# A nanobody against a carboxymuconolactone decarboxylase-like protein

## The starting design

The starting design is a 125-residue nanobody (VHH) that rests its CDR3 loop against a helical surface of its target, a carboxymuconolactone decarboxylase-like domain-containing protein from Pseudomonadota. All structures and binding effects here are computed predictions, and experiments might show something different.

Target sequence, possibly one domain of the protein: MEDLDHYEAIPEFNRLRNEVLWGDVWKQTELSLRDRSLVTCAILGALGKTSELEYHMGLGIENGLTPDELRGLVVQLAIYSGWPNGVAAAKAGLAIFKADSQKSE

Starting nanobody: DVQLVESGGGLVQPGGSLRLSCAASGFLGDVKRMGWFRQAPGKEREFIGAIRRDDGSTYYAVSEKGRFTISRDNSKNTLYLQMNSLRPEDTAVYYCAASLYKSWLLIRELFFAYWGQGTLVTVSS

Backbone model:
């Protein structure tokens, strides 16, 4: 269940989310949606924002990232941002990775 | 805006069957999947399965092993969950949910944007 209470409680934060974040930045074309999702996942993983990372891994799948690319992201995070960040990222993507392993069967 | 209303919950004995319904209304144009979750006391919501709105294909959590069947009516606005061979561990609040995402990789509750109020199923000997 997506929880928007904190956005609704702060009207300007909610306006910026709708009009600037989603309505402007995510529509800019210097990065494709796929690439923008990958960059966003990398930033969230490096900052340890695990709940936001799981959400953005899912959005990344819808925007064209593959499960293998997300596995590669986890490995890259472990090396460049610290092993615990890699572990947290692996856990954030675990449901996706398990579903991927099962769908071809 | 999408509204989902479940019905059909109640008390049933072990080994019994129950059919849950979910009526969807509102603007459904962006909804890609509709499905069922359940939440037992003290546990997280657990994905049961879903149906893709465009082609009617279904996907089930591995743990269900064929006891539960998801279907829909001709309008595609009413979703059903047929539950057979019920056990006490199936006791839970059952939720209908709708997702704006198509991928079967995305089965966690955070990928479902709309939720019903839930209907209680109690399986008791």
């Amino acid at each position: 269940m997506e929880d928007l209470d904190h956005y609704e409680a702060i009207p300007e934060f909610n306006r910026l989310r709708n009009e600037v974040l989603w309505g402007d930045v995510w529509k800019q074309t210097e990065l494709s949606l796929r690439d923008r999702s990958l960059v966003t996942c990398a930033i969230l993983g490096a900052l340890g924002k695990t709940s936001e990372l799981e959400y953005h891994m899912g959005l990344g799948i819808e925007n064209g990232l593959t499960p293998d690319e997300l596995r590669g992201l986890v490995v890259q995070l472990a090396i460049y941002s610290g092993w615990p960040n890699g572990v947290a990222a692996a856990k954030a993507g675990l449901a996706i990775f398990k579903a991927d392993s099962q769908k071809s069967e | 805006d999408v509204q989902l209303v479940e019905s059909g919950g109640g008390l049933v004995q072990p080994g019994g069957s129950l059919r849950l319904s979910c009526a969807a209304s509102g603007f459904l144009g962006d909804v890609k999947r509709m499905g069922w979750f359940r939440q037992a006391p003290g546990k997280e919501r657990e994905f049961i399965g879903a149906i893709r709105r465009d082609d009617g294909s279904t996907y089930y959590a591995v743990s269900e092993k064929g006891r539960f069947t998801i279907s829909r009516d001709n309008s595609k606005n009413t979703l059903y969950l047929q539950m057979n061979s019920l056990r006490p561990e199936d006791t839970a609040v059952y939720y209908c949910a709708a997702s704006l995402y198509k991928s079967w990789l995305l089965i966690r509750e955070l990928f479902f944007a709309y939720w019903g109020q839930g209907t209680l199923v109690t399986v008791s000997s």

Numbering runs sequentially along each chain and follows no antibody scheme.

Binder Y101 hydrogen-bonds to target Y55 and lies against L59 and E62. Target E62 also forms hydrogen bonds with the backbone of binder K102 and S103. Further along the loop, L105 touches target I61, P67, A99 and D100, while L106 meets target G58, E62 and I96. Binder R108 forms a salt bridge with target E54 and leans on A95. Binder L110 and F111 both cover target E54 and Y55, with F111 also reaching G58. The target's M1 makes a backbone hydrogen bond with binder E109 and touches W115 of the nanobody framework.

Each trial makes one substitution in the best design so far, called the incumbent, and is judged against it.

## Trial 1: E109N

Binder E109, whose backbone bonds to that of target M1, becomes the shorter, neutral asparagine. The substitution is favored by the calculation and is carried forward. N109 has no steady contact with the target, so the contacts do not explain the gain.

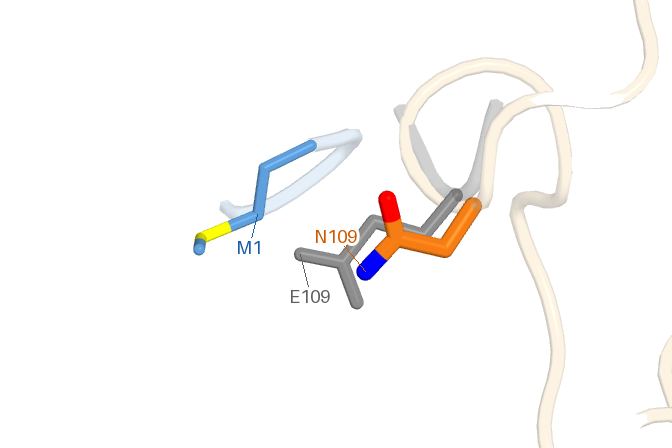
E109N near target M1, with the old side chain gray, the new one orange and the target's residues blue. Only one of the repeated predictions is pictured each time, with dashes for its possible hydrogen bonds; the text follows the consensus of the predictions, so the two can differ.

## Trial 2: L110G

Glycine removes the side chain of binder L110, which lies against target E54 and Y55. The calculation strongly disfavors this variant and cannot place it reliably on the target. Lost nonpolar surface and a more flexible loop are both plausible causes.

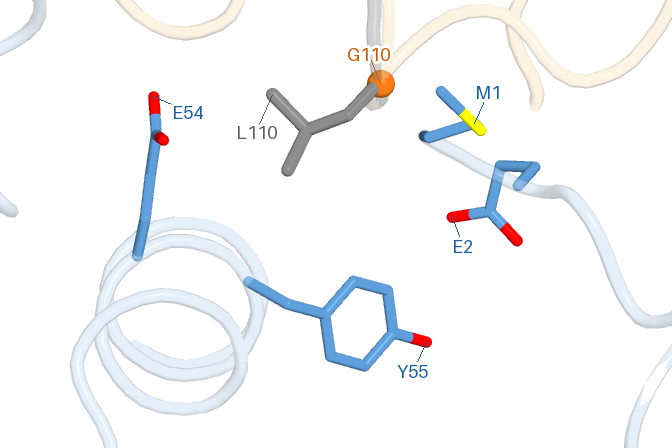
L110G overlaid on the incumbent's pose, with target M1, E2, E54 and Y55.

## Trial 3: L105Y

Binder L105, touching target I61, P67, A99 and D100, becomes tyrosine. The change is disfavored, and leucine stays. Y105 keeps those neighbors, reaches target I96 and hydrogen-bonds to D100. Added contacts need not make a better design: the rigid ring may fit this patch less comfortably than leucine does.

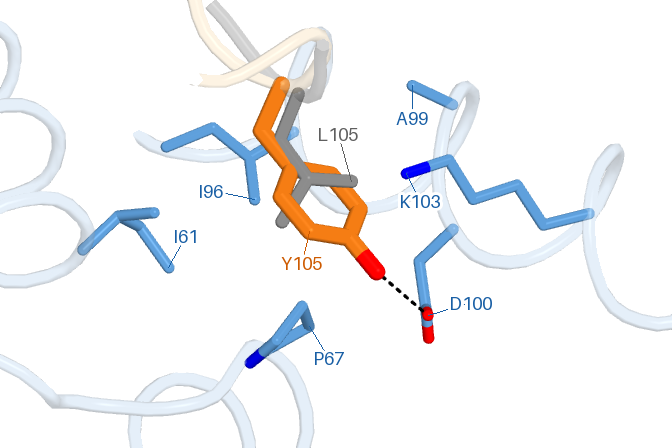
L105Y among target I61, P67, I96, A99, D100 and K103.

## Trial 4: L110Y

Tyrosine replaces binder L110, bringing a ring and a hydroxyl to the site over target E54 and Y55. This is heavily disfavored by the calculation. No dependable binding geometry emerges, possibly because the ring needs more room than the site offers.

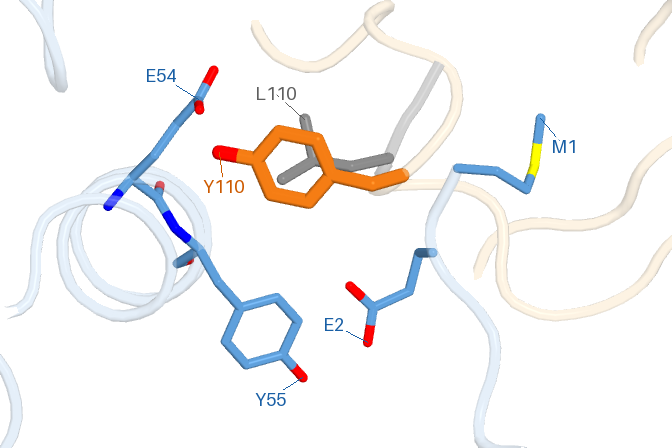
L110Y beside target M1, E2, E54 and Y55.

## Trial 5: L110F

The same binder leucine, against target E54 and Y55, becomes phenylalanine, an aromatic residue without a hydroxyl. The calculation disfavors it by a wide margin, and the nanobody's placement is uncertain. Since phenylalanine is also nonpolar, size or shape seems to matter here beyond hydrophobicity.

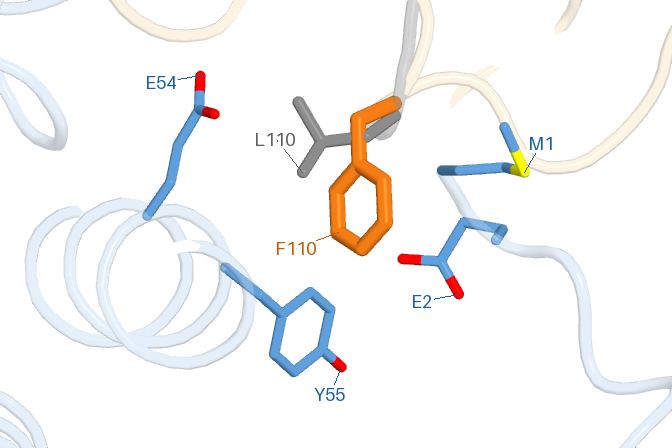
L110F overlaid on the incumbent's pose, with target M1, E2, E54 and Y55.

## Trial 6: S103T

Binder S103 hydrogen-bonds to target E62 through its backbone, and threonine adds a methyl group to its side chain. The substitution is strongly disfavored. It yields no trustworthy model of the complex. A branch so near the main chain may disturb the loop conformation that presents the backbone to E62.

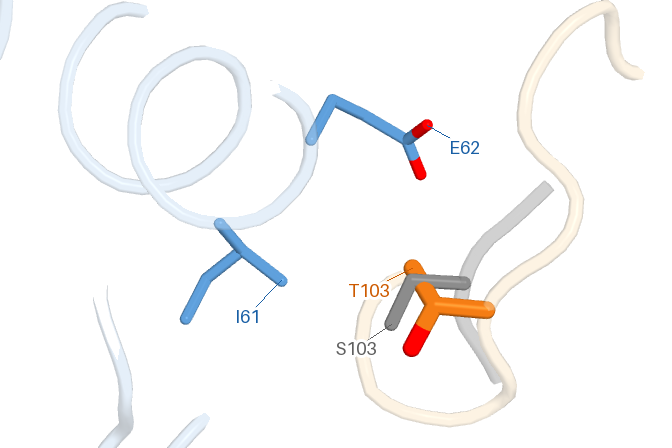
S103T next to target I61 and E62.

## Trial 7: F112R

Binder F112 lies in CDR3 but has no persistent target contact. Replacing it with the positively charged arginine is sharply disfavored by the calculation, and the binding mode becomes unclear. Direct contacts cannot account for this, though the phenyl ring may support the loop from within the nanobody.

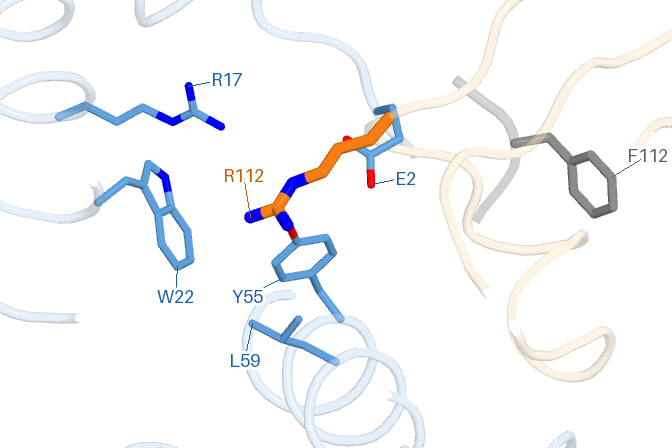
F112R overlaid on the incumbent's pose, with target E2, R17, W22, Y55 and L59.

## Trial 8: L110W

Tryptophan, the largest side chain, takes the place of binder L110 against target E54 and Y55. The calculation strongly disfavors it and finds no convincing arrangement of the two proteins. As with the other rings, excess bulk is a reasonable guess.

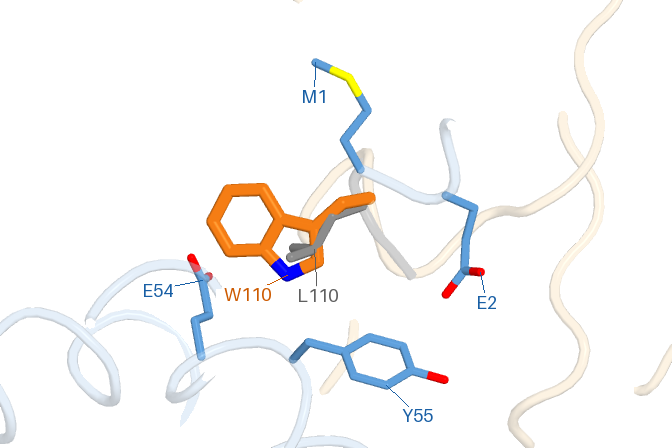
L110W overlaid on the incumbent's pose, with target M1, E2, E54 and Y55.

## Trial 9: L110K

Binder L110 becomes lysine, putting a positive charge where leucine touches target Y55 and the acidic E54. The variant is disfavored by a large margin. Its position is too uncertain to support any new salt bridge. Target E54 already pairs with binder R108, and the site may depend more on leucine's compact nonpolar shape than on another charge.

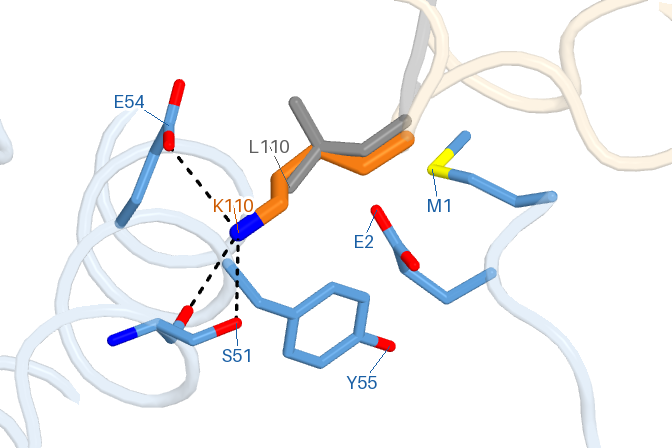
L110K with target M1, E2, S51, E54 and Y55.

## Trial 10: L106I

Binder L106 sits against target G58, E62 and I96. Isoleucine keeps its volume but moves the branch closer to the backbone. The calculation heavily disfavors the swap and gives no reliable complex. Glycine leaves a shallow hollow on a helix, and leucine's forked tip may suit the one at G58 better.

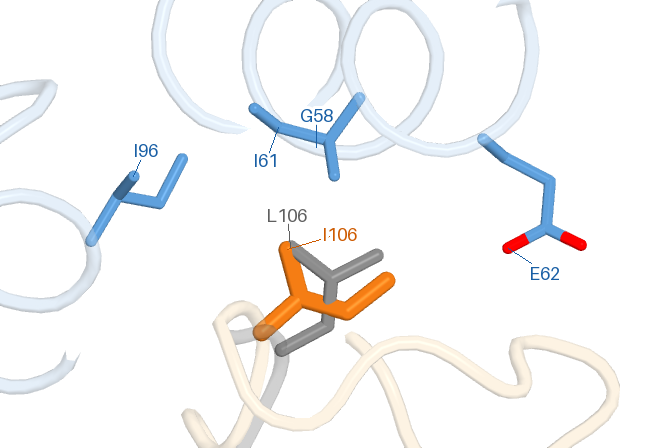
L106I among target G58, I61, E62 and I96.

## Trial 11: L105F

Phenylalanine replaces binder L105 on the patch formed by target I61, P67, A99 and D100. It is strongly disfavored, with no well-defined binding geometry. Tyrosine costs less at this position, which suggests that its hydrogen bond to D100 partly offsets an awkward ring.

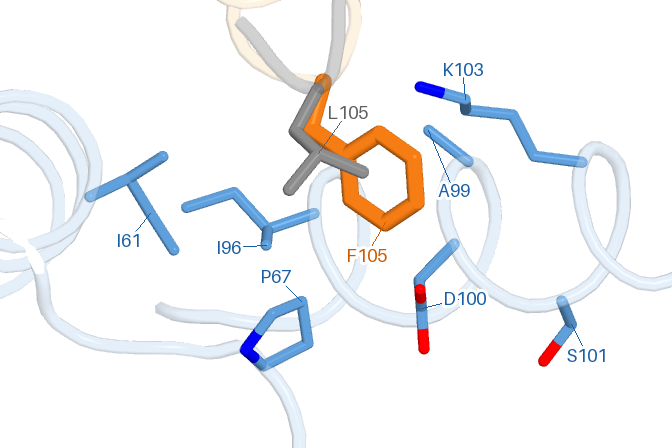
L105F overlaid on the incumbent's pose, with target residues including I61, P67, A99 and D100.

## Trial 12: L105K

Binder L105 now becomes lysine, a flexible cation, at the site bordered by target I61, P67, A99 and the acidic D100. The calculation disfavors this greatly and leaves the nanobody's placement unresolved. A charge is probably hard to accommodate on a mostly nonpolar patch, even with an aspartate at its edge.

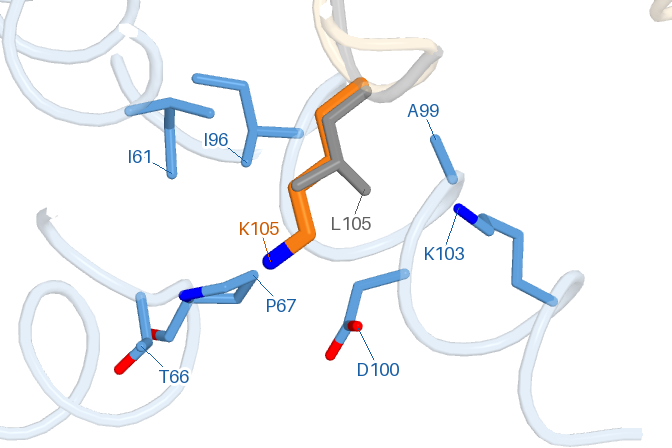
L105K overlaid on the incumbent's pose, with target residues including I61, P67, A99 and D100.

## Trial 13: S103D

Aspartate replaces binder S103, whose backbone bonds to target E62. The result is strongly disfavored by the calculation. D103 retains the backbone hydrogen bond and also touches target I61, so lost contacts are not the explanation. Its carboxylate may be repelled by E62, or the position may simply have little tolerance for anything larger than serine.

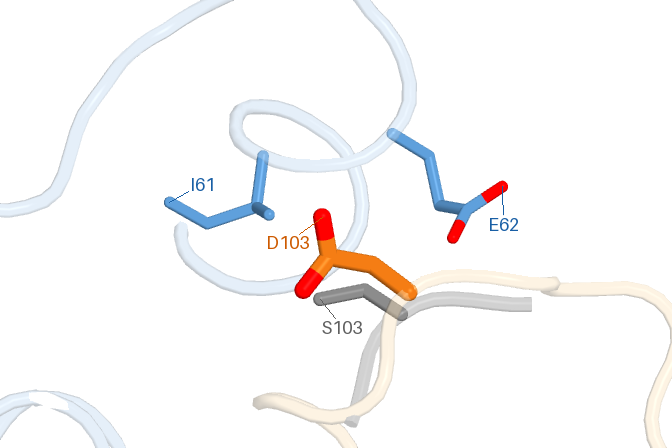
S103D next to target I61 and E62.

## Trial 14: F112N

Binder F112, which has no steady partner on the target, becomes the small, polar asparagine. The calculation sharply disfavors it and settles on no dependable pose. Two quite different polar replacements have now fared badly, consistent with a structural role for the ring, although neither proves one.

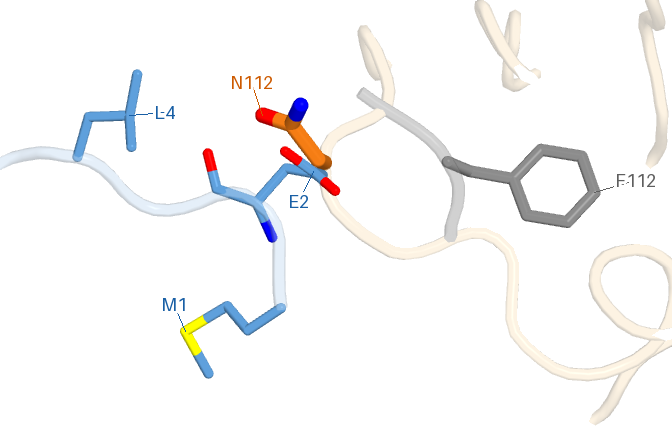
F112N overlaid on the incumbent's pose, with target M1, E2 and L4.

## Trial 15: Y101F

Binder Y101 hydrogen-bonds to target Y55 and rests on L59 and E62. Phenylalanine keeps the ring and removes the hydroxyl. This substitution is strongly favored by the calculation and joins E109N in the incumbent.

F101 still touches target L59 and E62, and it now packs against Y55 in place of the hydrogen bond. A hydroxyl must shed water to enter an interface, and its new bond does not always repay that cost. A plain nonpolar ring probably suits this surface better.

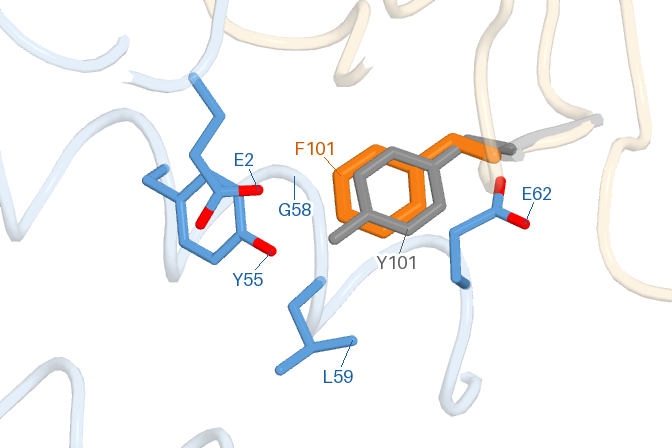
Y101F with target E2, Y55, G58, L59 and E62.

## Trial 16: A113H

Binder A113, near the end of CDR3, makes no lasting contact with the target. Histidine replaces its methyl group with a longer side chain bearing a polar ring. The calculation favors the change, and it is kept alongside E109N and Y101F.

H113 both lies against target Y55 and hydrogen-bonds to it. The gain likely comes from reaching a surface that alanine cannot, and from giving Y55 a polar partner again now that position 101 has no hydroxyl.

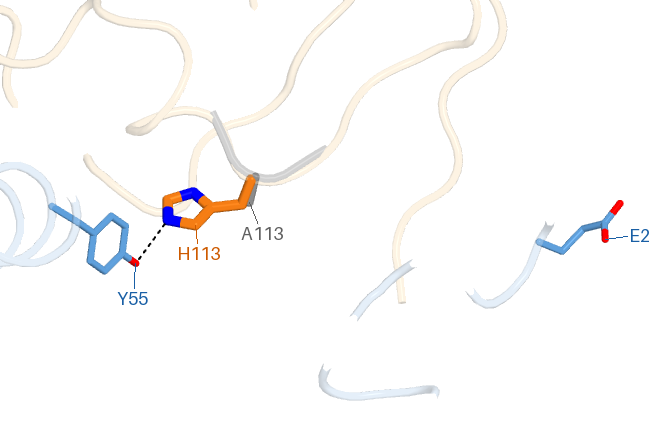
A113H near target E2 and Y55.

## Trial 17: L105W

In the updated incumbent, binder L105 still touches target I61, P67, A99 and D100. Exchanging it for tryptophan is disfavored by the calculation. W105 keeps these neighbors, extends to target K103 and hydrogen-bonds to D100, but binder R108 loses its packing against target E54. The large ring may shift the loop, gaining local contacts at the expense of fit elsewhere.

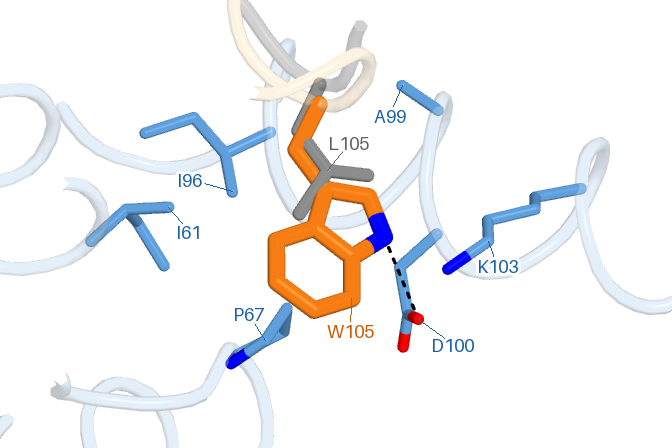
L105W among target I61, P67, I96, A99, D100 and K103.

## Trial 18: L106I

Isoleucine again replaces binder L106 against target G58, E62 and I96, this time with F101 and H113 present. The calculation disfavors it, though less severely than before. I106 touches the same residues as leucine, so any difference in fit is finer than the contacts reveal. The improved interface nearby may help the loop stay in place despite the altered branching.

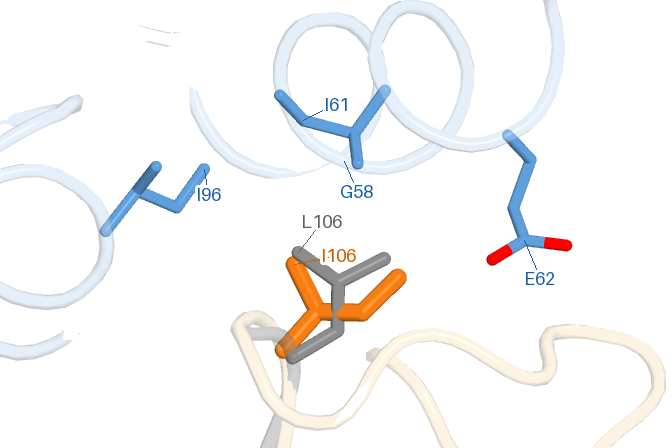
L106I with target G58, I61, E62 and I96.

## Trial 19: F101L

In the incumbent, binder F101 covers target Y55, G58, L59 and E62. Leucine keeps the position nonpolar but makes it smaller and aliphatic. The substitution is disfavored, and phenylalanine stays. L101 reaches only E62, and binder L106 loses its own contact with that residue. The breadth of the ring appears necessary to span this stretch of helix and may also steady the neighboring leucine.

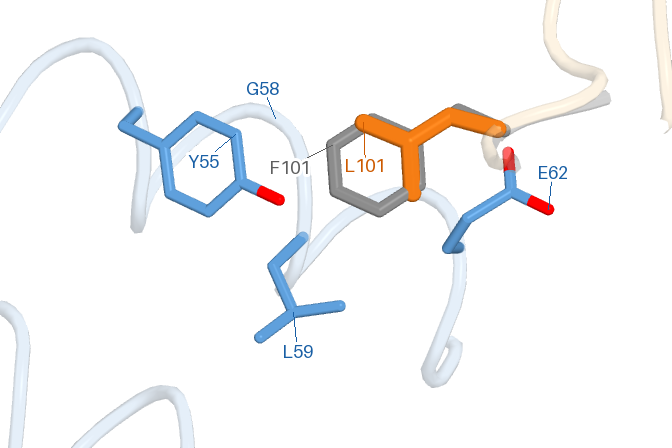
F101L beside target Y55, G58, L59 and E62.

## The top-ranked design

The best design in the series carries Y101F, E109N and A113H, and the calculation strongly favors it over the start. Its interface is predicted with confidence. The contacts all come from CDR3, and those with target M1 are no longer present.

Final nanobody: DVQLVESGGGLVQPGGSLRLSCAASGFLGDVKRMGWFRQAPGKEREFIGAIRRDDGSTYYAVSEKGRFTISRDNSKNTLYLQMNSLRPEDTAVYYCAASLFKSWLLIRNLFFHYWGQGTLVTVSS

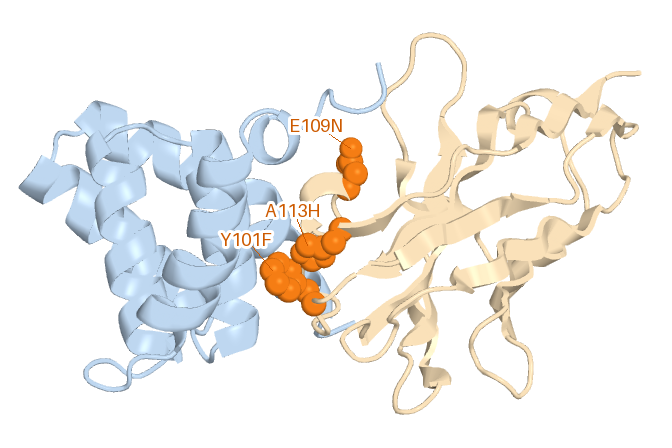
The final complex, with the target pale blue, the binder pale orange and the side chains changed by Y101F, E109N and A113H as orange spheres.

## What this target wants from a binder

The predictions favor a loop that fits closely along the target helix from E54 to E62 and reaches across to P67 and the stretch from A95 to D100. Around target Y55, they favor phenylalanine at binder position 101 for broad nonpolar coverage and histidine at 113 for packing and a hydrogen bond. Both tyrosine and leucine rank lower at 101.

Leucine is preferred over every alternative tried at binder positions 105, 106 and 110. The predictions argue against aromatic rings or lysine at 105 and 110, glycine at 110, and isoleucine at 106. At 105, even an added hydrogen bond to target D100 does not make up for replacing leucine.

The modelled polar anchors are the backbone of binder K102 and S103 on target E62, and the salt bridge from binder R108 to target E54. Serine is favored at 103 over threonine or aspartate. Binder K102, R108 and F111, the last covering target E54, Y55 and G58, are never varied, so their side-chain preferences remain untested.

Binder residues without steady target contacts matter too. The predictions favor asparagine over glutamate at 109, and they favor keeping phenylalanine at 112, where the charged and polar replacements tried both carry a large computed penalty.